Substitutions in a nanobody against a DUF6974 protein

The nanobody covers a mixed surface on a DUF6974 domain-containing protein from Pseudomonadota: a strand with backbone groups available for hydrogen bonding, the partly acidic loop leading into it, and neighbouring helices. Every structure here is modelled, so read each effect on binding as computed rather than measured.

Target sequence: MDLQTFKQGTRLHPGWERGEEEGYMMSNTKPALINYTLETFANERDMHWHLSQWEKRKAEYYPKLKAAGLKKMTGTKVWNKKGEAALGWIFEYEDAESFKKCQEIFGAIAREEAEEVPVIRQAFRGIVFDEEIL

Starting nanobody: QVQLVESGGGLVQPGGSLRLSCAASGRGINDYAMNWVRQPPGKGLEWVSGISASGGYTTYADSVEGRFTIIRDNDKKMVYLQMTSLKTEDTAVYYCARTGGYDSDNLYEGQGTQVTVSS

The two are predicted to dock like this:
């Protein structure tokens, strides 16, 4: 993926972009929605600082996110891209309404972070079409 | 909705200087961190520098620290990147971006501005 495609905010899976915003509110309940976000930092120091601020913030925000319908939040440190300072986040929502409620909460977090280390975010959202617990 | 317009790029020799500008219009940028990112020829996106909403915190990729300075003027809704001691490795299209939330992309609205460092 080049920057021009990324820059325009183009959905990477255009055939189903309506489902991310409106399809969940149609006549049928959709499967769980998962948001994957990649956070990229200028350097490792900024990444570690950002994560340390999230550790302080999560006690306030995890209960709010849970009440809004976030079922699971997984954080990872990206390690197989040498020279990159990056975190990955997986957000699992019960439905589209839960996703929209959580967007407001994540927006509030972003405004609190505005005086902290800057971060680049790229988000992808998918509707679960296959799941198996082995 | 915010619109971002980058300018100030050009052709410069190694060791030279340029100042990039990012003009914002529409909704403000004053409450958000802002960033410069670049895309070298044939390569992916690379973070260059970031600045907090008030300008009180700045940060730089290791490859540009000491050579580049990020500045903002919130009264004019402008962000700048002062580049000095330019190297051929700095050749790229440069974009400014507003930081998005955890569930959202950063906002990129401009065409970018080309910086070419060549002998």

Numbering is sequential along each chain, not by an antibody scheme. Each candidate carries substitutions in the binder and is compared with the template, the best design so far.

1. What does S52Y/D103L, spanning the CDR2 and CDR3 loops, do? Prediction: the pair is predicted to be deleterious. Binder Ser52 hydrogen-bonds to target Glu115, while binder Asp103 meets target Gln103, Phe106 and Arg125. The candidate cannot be placed reliably. Losing polar contacts may be the cost, but neither substitution can be blamed alone.

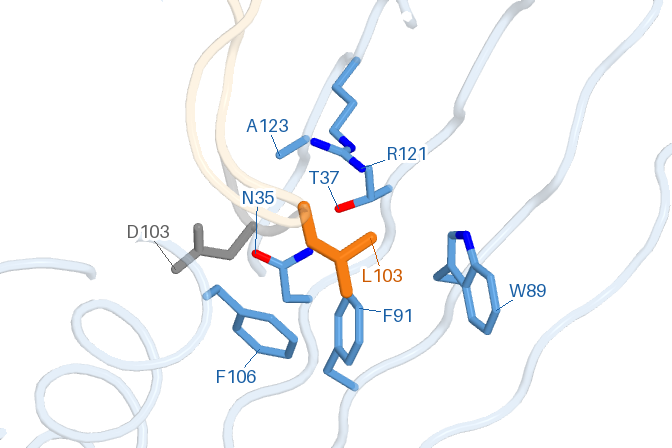
D103L, overlaid on the template's pose near target Phe91, Phe106 and Arg121, with the old side chain gray, the new one orange and target residues blue. In every panel, a dashed line is a polar contact in that particular model; the discussion ignores those that don't recur across predictions.

2. What about S52M by itself? Prediction: the modelled interaction gets weaker. Methionine lacks the hydroxyl that serine offers target Glu115, and no dependable binding geometry emerges. Both replacements tried here are bulky, suggesting that a small residue suits this spot.

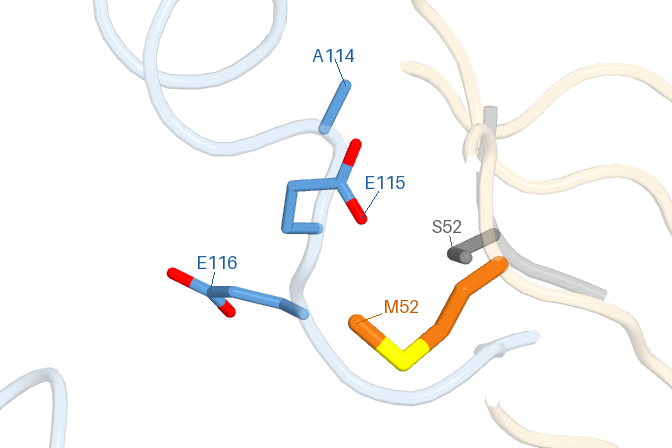
S52M beside target Ala114, Glu115 and Glu116.

3. Does lengthening a CDR3 acid with D105E matter? Prediction: it is predicted to be neutral. Glutamate stays against target Gln122 and exchanges a hydrogen bond to the target's Ala123 backbone for a salt bridge with its Arg125. The trade appears even, and the template stays.

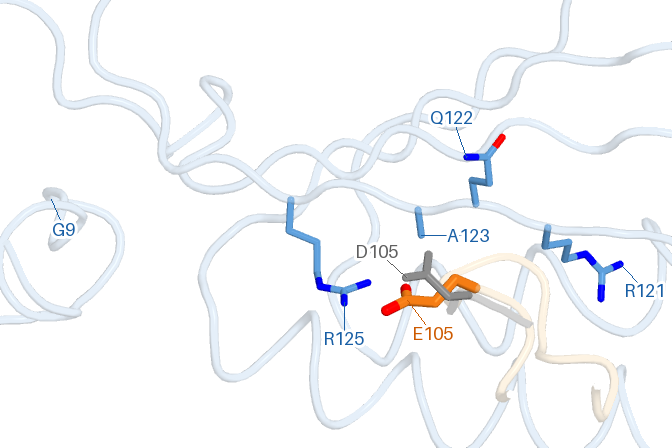
D105E with target Gln122, Ala123 and Arg125.

4. How does the conservative pair Y102F/D103E fare? Prediction: predicted binding is essentially unchanged. Without its hydroxyl, binder residue 102 loses hydrogen bonds to target His50 and Glu113 but remains among the target's aromatic rings. Binder Glu103 keeps the aspartate's contacts and adds target Phe99. The lost bonds may be dispensable, or the substitutions may offset each other.

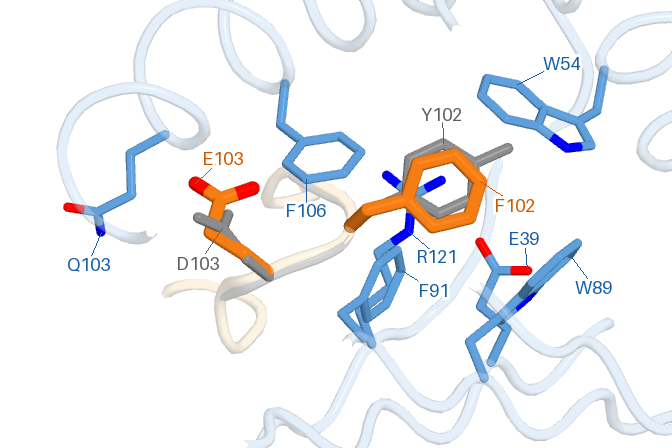
Y102F/D103E among target Trp54, Trp89, Phe91 and Phe106.

5. Suppose S104D/D105S shifts a negative charge along CDR3: what follows? Prediction: the modelled interaction is about as strong as before. Binder residue 104, previously only grazing the target, forms a salt bridge with target Arg125, and binder Ser105 preserves the contacts with target Gln122 and Ala123. Binder Trp47 loses target Phe41. Again, a salt bridge to this arginine brings no evident net gain.

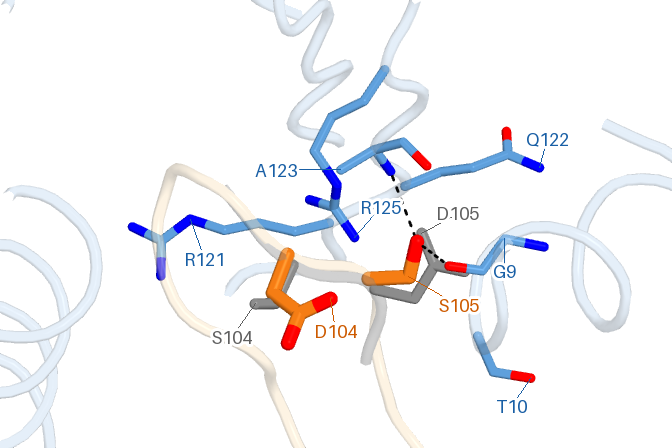
S104D/D105S near target Gln122, Ala123 and Arg125.

6. What happens when N35D puts a charge just after CDR1? Prediction: the substitution is predicted to be harmless. Aspartate, similar in shape to asparagine, still rests against target Ile120. Binder Ala33 and Trp47 lose touch with target Pro118 and Phe41, respectively, at no apparent cost.

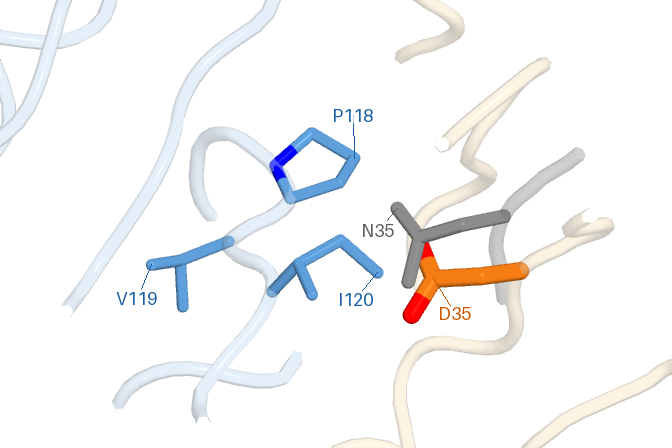
N35D beside target Pro118, Val119 and Ile120.

7. And removing a hydroxyl with S104A? Prediction: predicted binding stays about level. Serine and alanine both merely skim the target near Arg121 and Ala123, so there is probably little to lose, although binder Trp47 again leaves target Phe41. The starting nanobody remains the template.

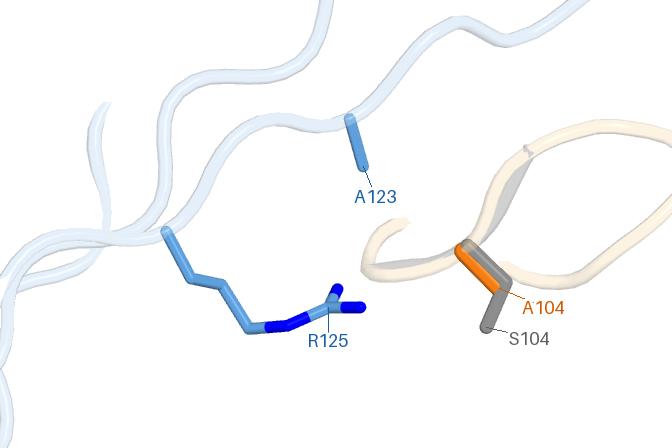
S104A near target Ala123 and Arg125.

8. What comes of Y102P, in the middle of CDR3? Prediction: this candidate is predicted to bind more tightly. Proline keeps the backbone hydrogen bond to target Thr37 and contacts with target Phe106, Ile109 and Arg121. It gives up the tyrosine's side-chain hydrogen bonds and its contacts with target Glu39, Trp89 and Phe91. These losses do not explain the gain; perhaps proline steadies the loop. Y102P enters the template.

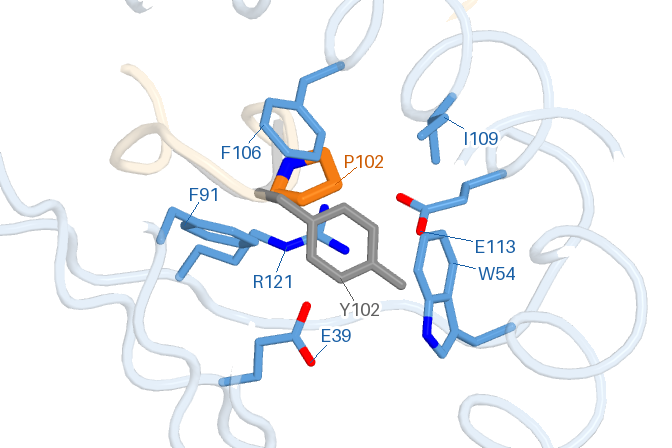
Y102P among target Phe91, Phe106, Ile109 and Arg121.

9. Next door, what does G101Y do? Prediction: it is predicted to be beneficial. Glycine hardly reaches the target, whereas tyrosine lies along the target helix at Phe106, Gly107 and Ala110. Binder Asp103 also gains contact with target Phe91 and hydrogen bonds to target Tyr93 and Gln103. The helix's small residues plausibly leave room for a side chain. G101Y is carried forward.

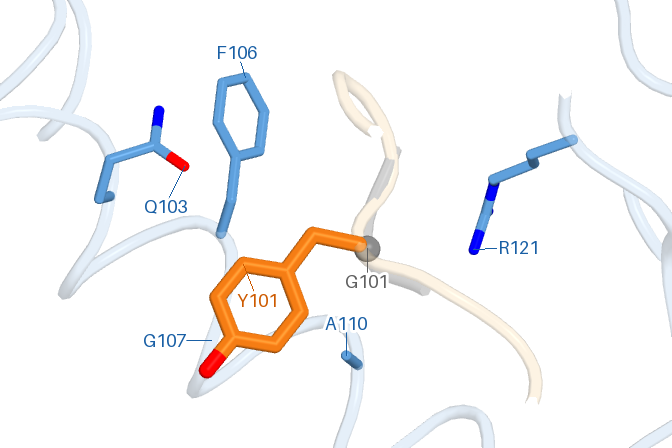
G101Y with target Phe106, Gly107 and Ala110.

10. How does tyrosine fare further along, in N106Y? Prediction: predicted binding is sharply reduced. Binder Asn106 touches target Ile120 and bonds to the target's Arg121 backbone through both its main chain and its side chain. The candidate has no trustworthy placement, possibly because the ring disrupts this close pairing.

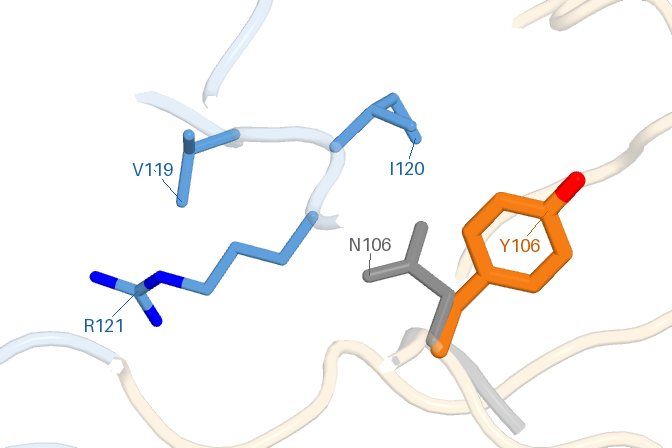
N106Y beside target Val119, Ile120 and Arg121.

11. What if I51W enlarges the base of CDR2? Prediction: it is predicted to be very harmful. Binder Ile51 only brushes target Pro118, and with tryptophan the arrangement of the complex becomes uncertain. Direct contacts explain little; the large ring may disturb the nanobody's own packing.

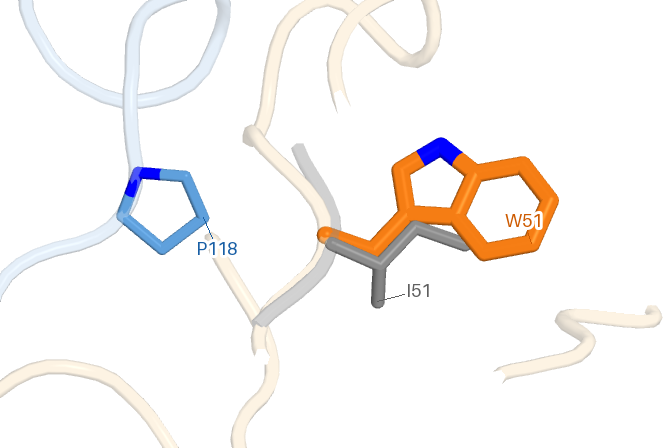
I51W, overlaid on the template's pose, near target Pro118.

12. Staying in CDR2, what should we expect of A53H? Prediction: the modelled interaction gets much weaker. Histidine retains alanine's contacts with target Ala114 and adds a hydrogen bond to target Glu115. However, binder Ser54 loses its backbone hydrogen bond to that glutamate, and binder Ser104 loses one to target Arg125. Accommodating histidine seems to cost more than it returns.

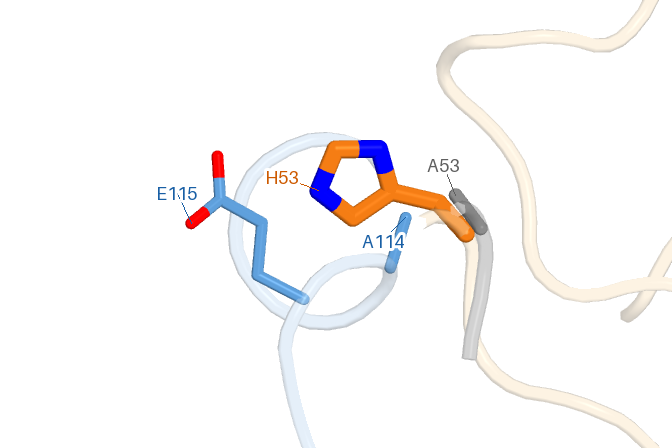
A53H beside target Ala114 and Glu115.

13. What does Y108Q do at the end of CDR3? Prediction: the candidate is predicted to bind far more weakly. Binder Tyr108 leans against target Phe6 and Lys7. Glutamine yields no convincing complex, perhaps because it cannot replace the ring's broad nonpolar face.

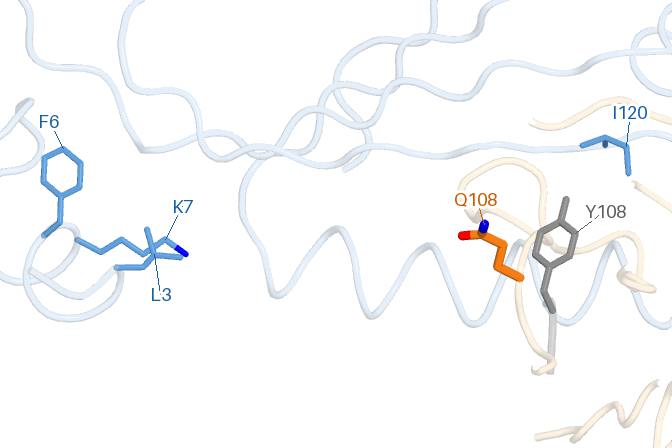
Y108Q near target Leu3, Phe6 and Lys7.

14. Just past CDR2, T59V exchanges a hydroxyl for a methyl: with what result? Prediction: predicted binding is improved. Valine gives up a hydrogen bond to target Asp46, keeps target Pro118 and adds target Ala42, a nonpolar pair that probably suits it. Elsewhere, binder Gln39 reaches target Asp2, and binder Ser104 loses its bond to target Arg125. T59V joins the template.

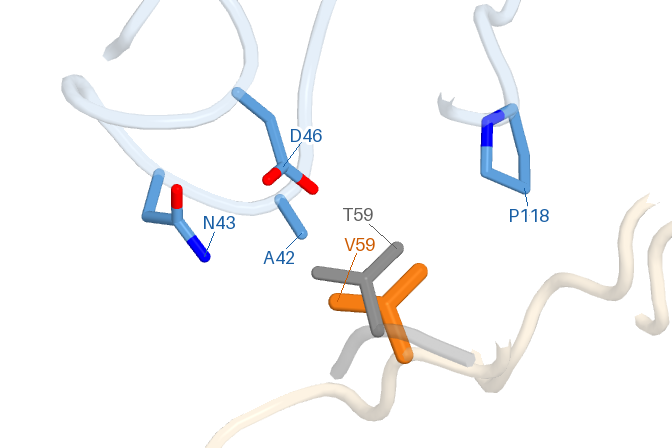
T59V among target Ala42, Asp46 and Pro118.

15. What if Y101G now restores the original glycine? Prediction: the reversal is predicted to be strongly deleterious. Packing against target Phe106, Gly107 and Ala110 largely disappears, and binder Val59 and Asp103 lose target Ala42 and Phe91, respectively. Regained contacts, including binder Ser52 with target Glu115, apparently cannot compensate. This again argues for a side chain here, and the template keeps Tyr101.

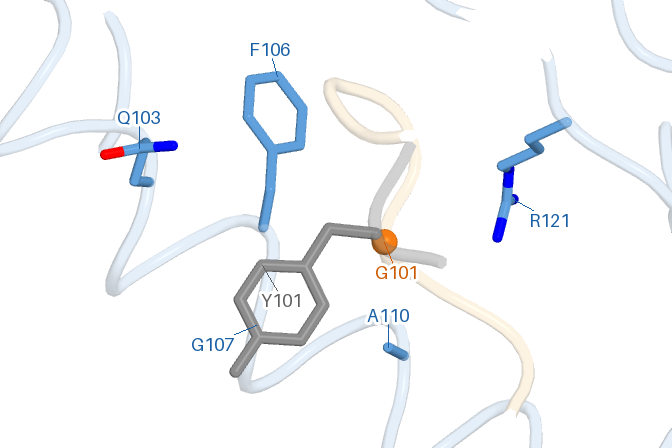
Y101G with target Phe106, Gly107 and Ala110.

16. How does CDR3 respond to two more acids, Y101D/N106D? Prediction: the modelled interaction gets much stronger. Binder Asp101 still covers target Phe106 and Gly107, though not Ala110. Binder Asp106 preserves the hydrogen bonds to target Arg121 and now also nestles against that residue, whose positive charge may favor an acid. In CDR1, Asp31 gains target Arg111 and Glu115, and Tyr32 gains target Ala110, while CDR2 loses backbone hydrogen bonds to target Ala114 and Glu115. Neither substitution is tested alone, so the credit cannot be divided. Both enter the template.

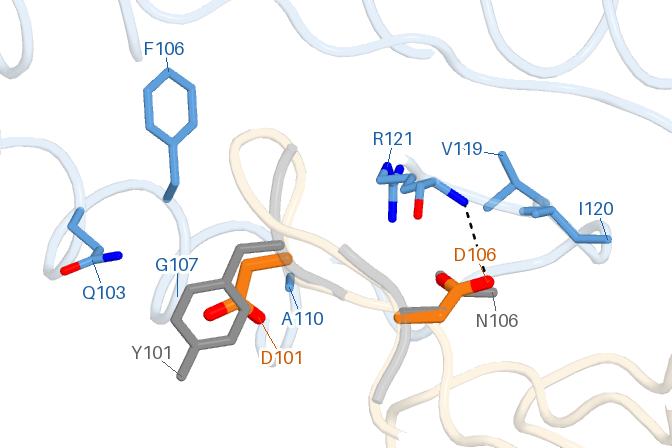
Y101D/N106D with target Phe106, Gly107, Ile120 and Arg121.

17. What does adding a CDR3 side chain with G100L do? Prediction: it is predicted to be highly deleterious. Binder Gly100 makes a backbone hydrogen bond to target Arg121, and the leucine candidate cannot be positioned with any certainty. The loop may need glycine's small size or unusual backbone angles, and the template retains it.

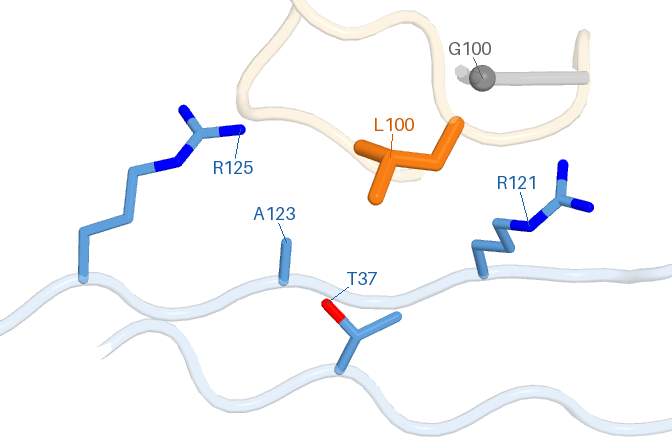
G100L near target Thr37, Arg121 and Ala123.

The best design overall is candidate 16, which carries T59V/G101D/Y102P/N106D relative to the start. It is predicted to bind far more tightly than the starting nanobody, and its interface is modelled with confidence.

Final nanobody: QVQLVESGGGLVQPGGSLRLSCAASGRGINDYAMNWVRQPPGKGLEWVSGISASGGYTVYADSVEGRFTIIRDNDKKMVYLQMTSLKTEDTAVYYCARTGDPDSDDLYEGQGTQVTVSS

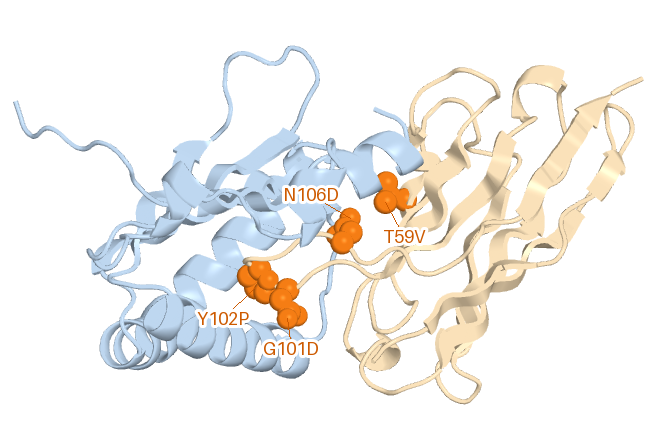
The whole final complex, with the target pale blue, the binder pale orange and side chains that differ from the start as orange spheres.

What, then, does this target want from a binder? The predictions favor a CDR3 that hydrogen-bonds along the target strand from Arg121 to Arg125, using binder Gly100 and residues 103 to 106. Position 106 suits a short polar side chain. Facing target Phe106, they favor proline at binder position 102 and a side chain at 101: tyrosine helps, and aspartate paired with Asp106 does better still. Between target Ala42 and Pro118, a small nonpolar residue is preferred at binder position 59. CDR1 and CDR2 complete the interface around the target's Glu115 loop, while binder positions 104 and 105 tolerate modest changes.

The predictions argue against bulk at binder positions 52, 53, 100 and 106, and against tryptophan at 51, glycine at 101 or glutamine in place of Tyr108. An extra hydrogen bond or salt bridge does not by itself promise tighter predicted binding.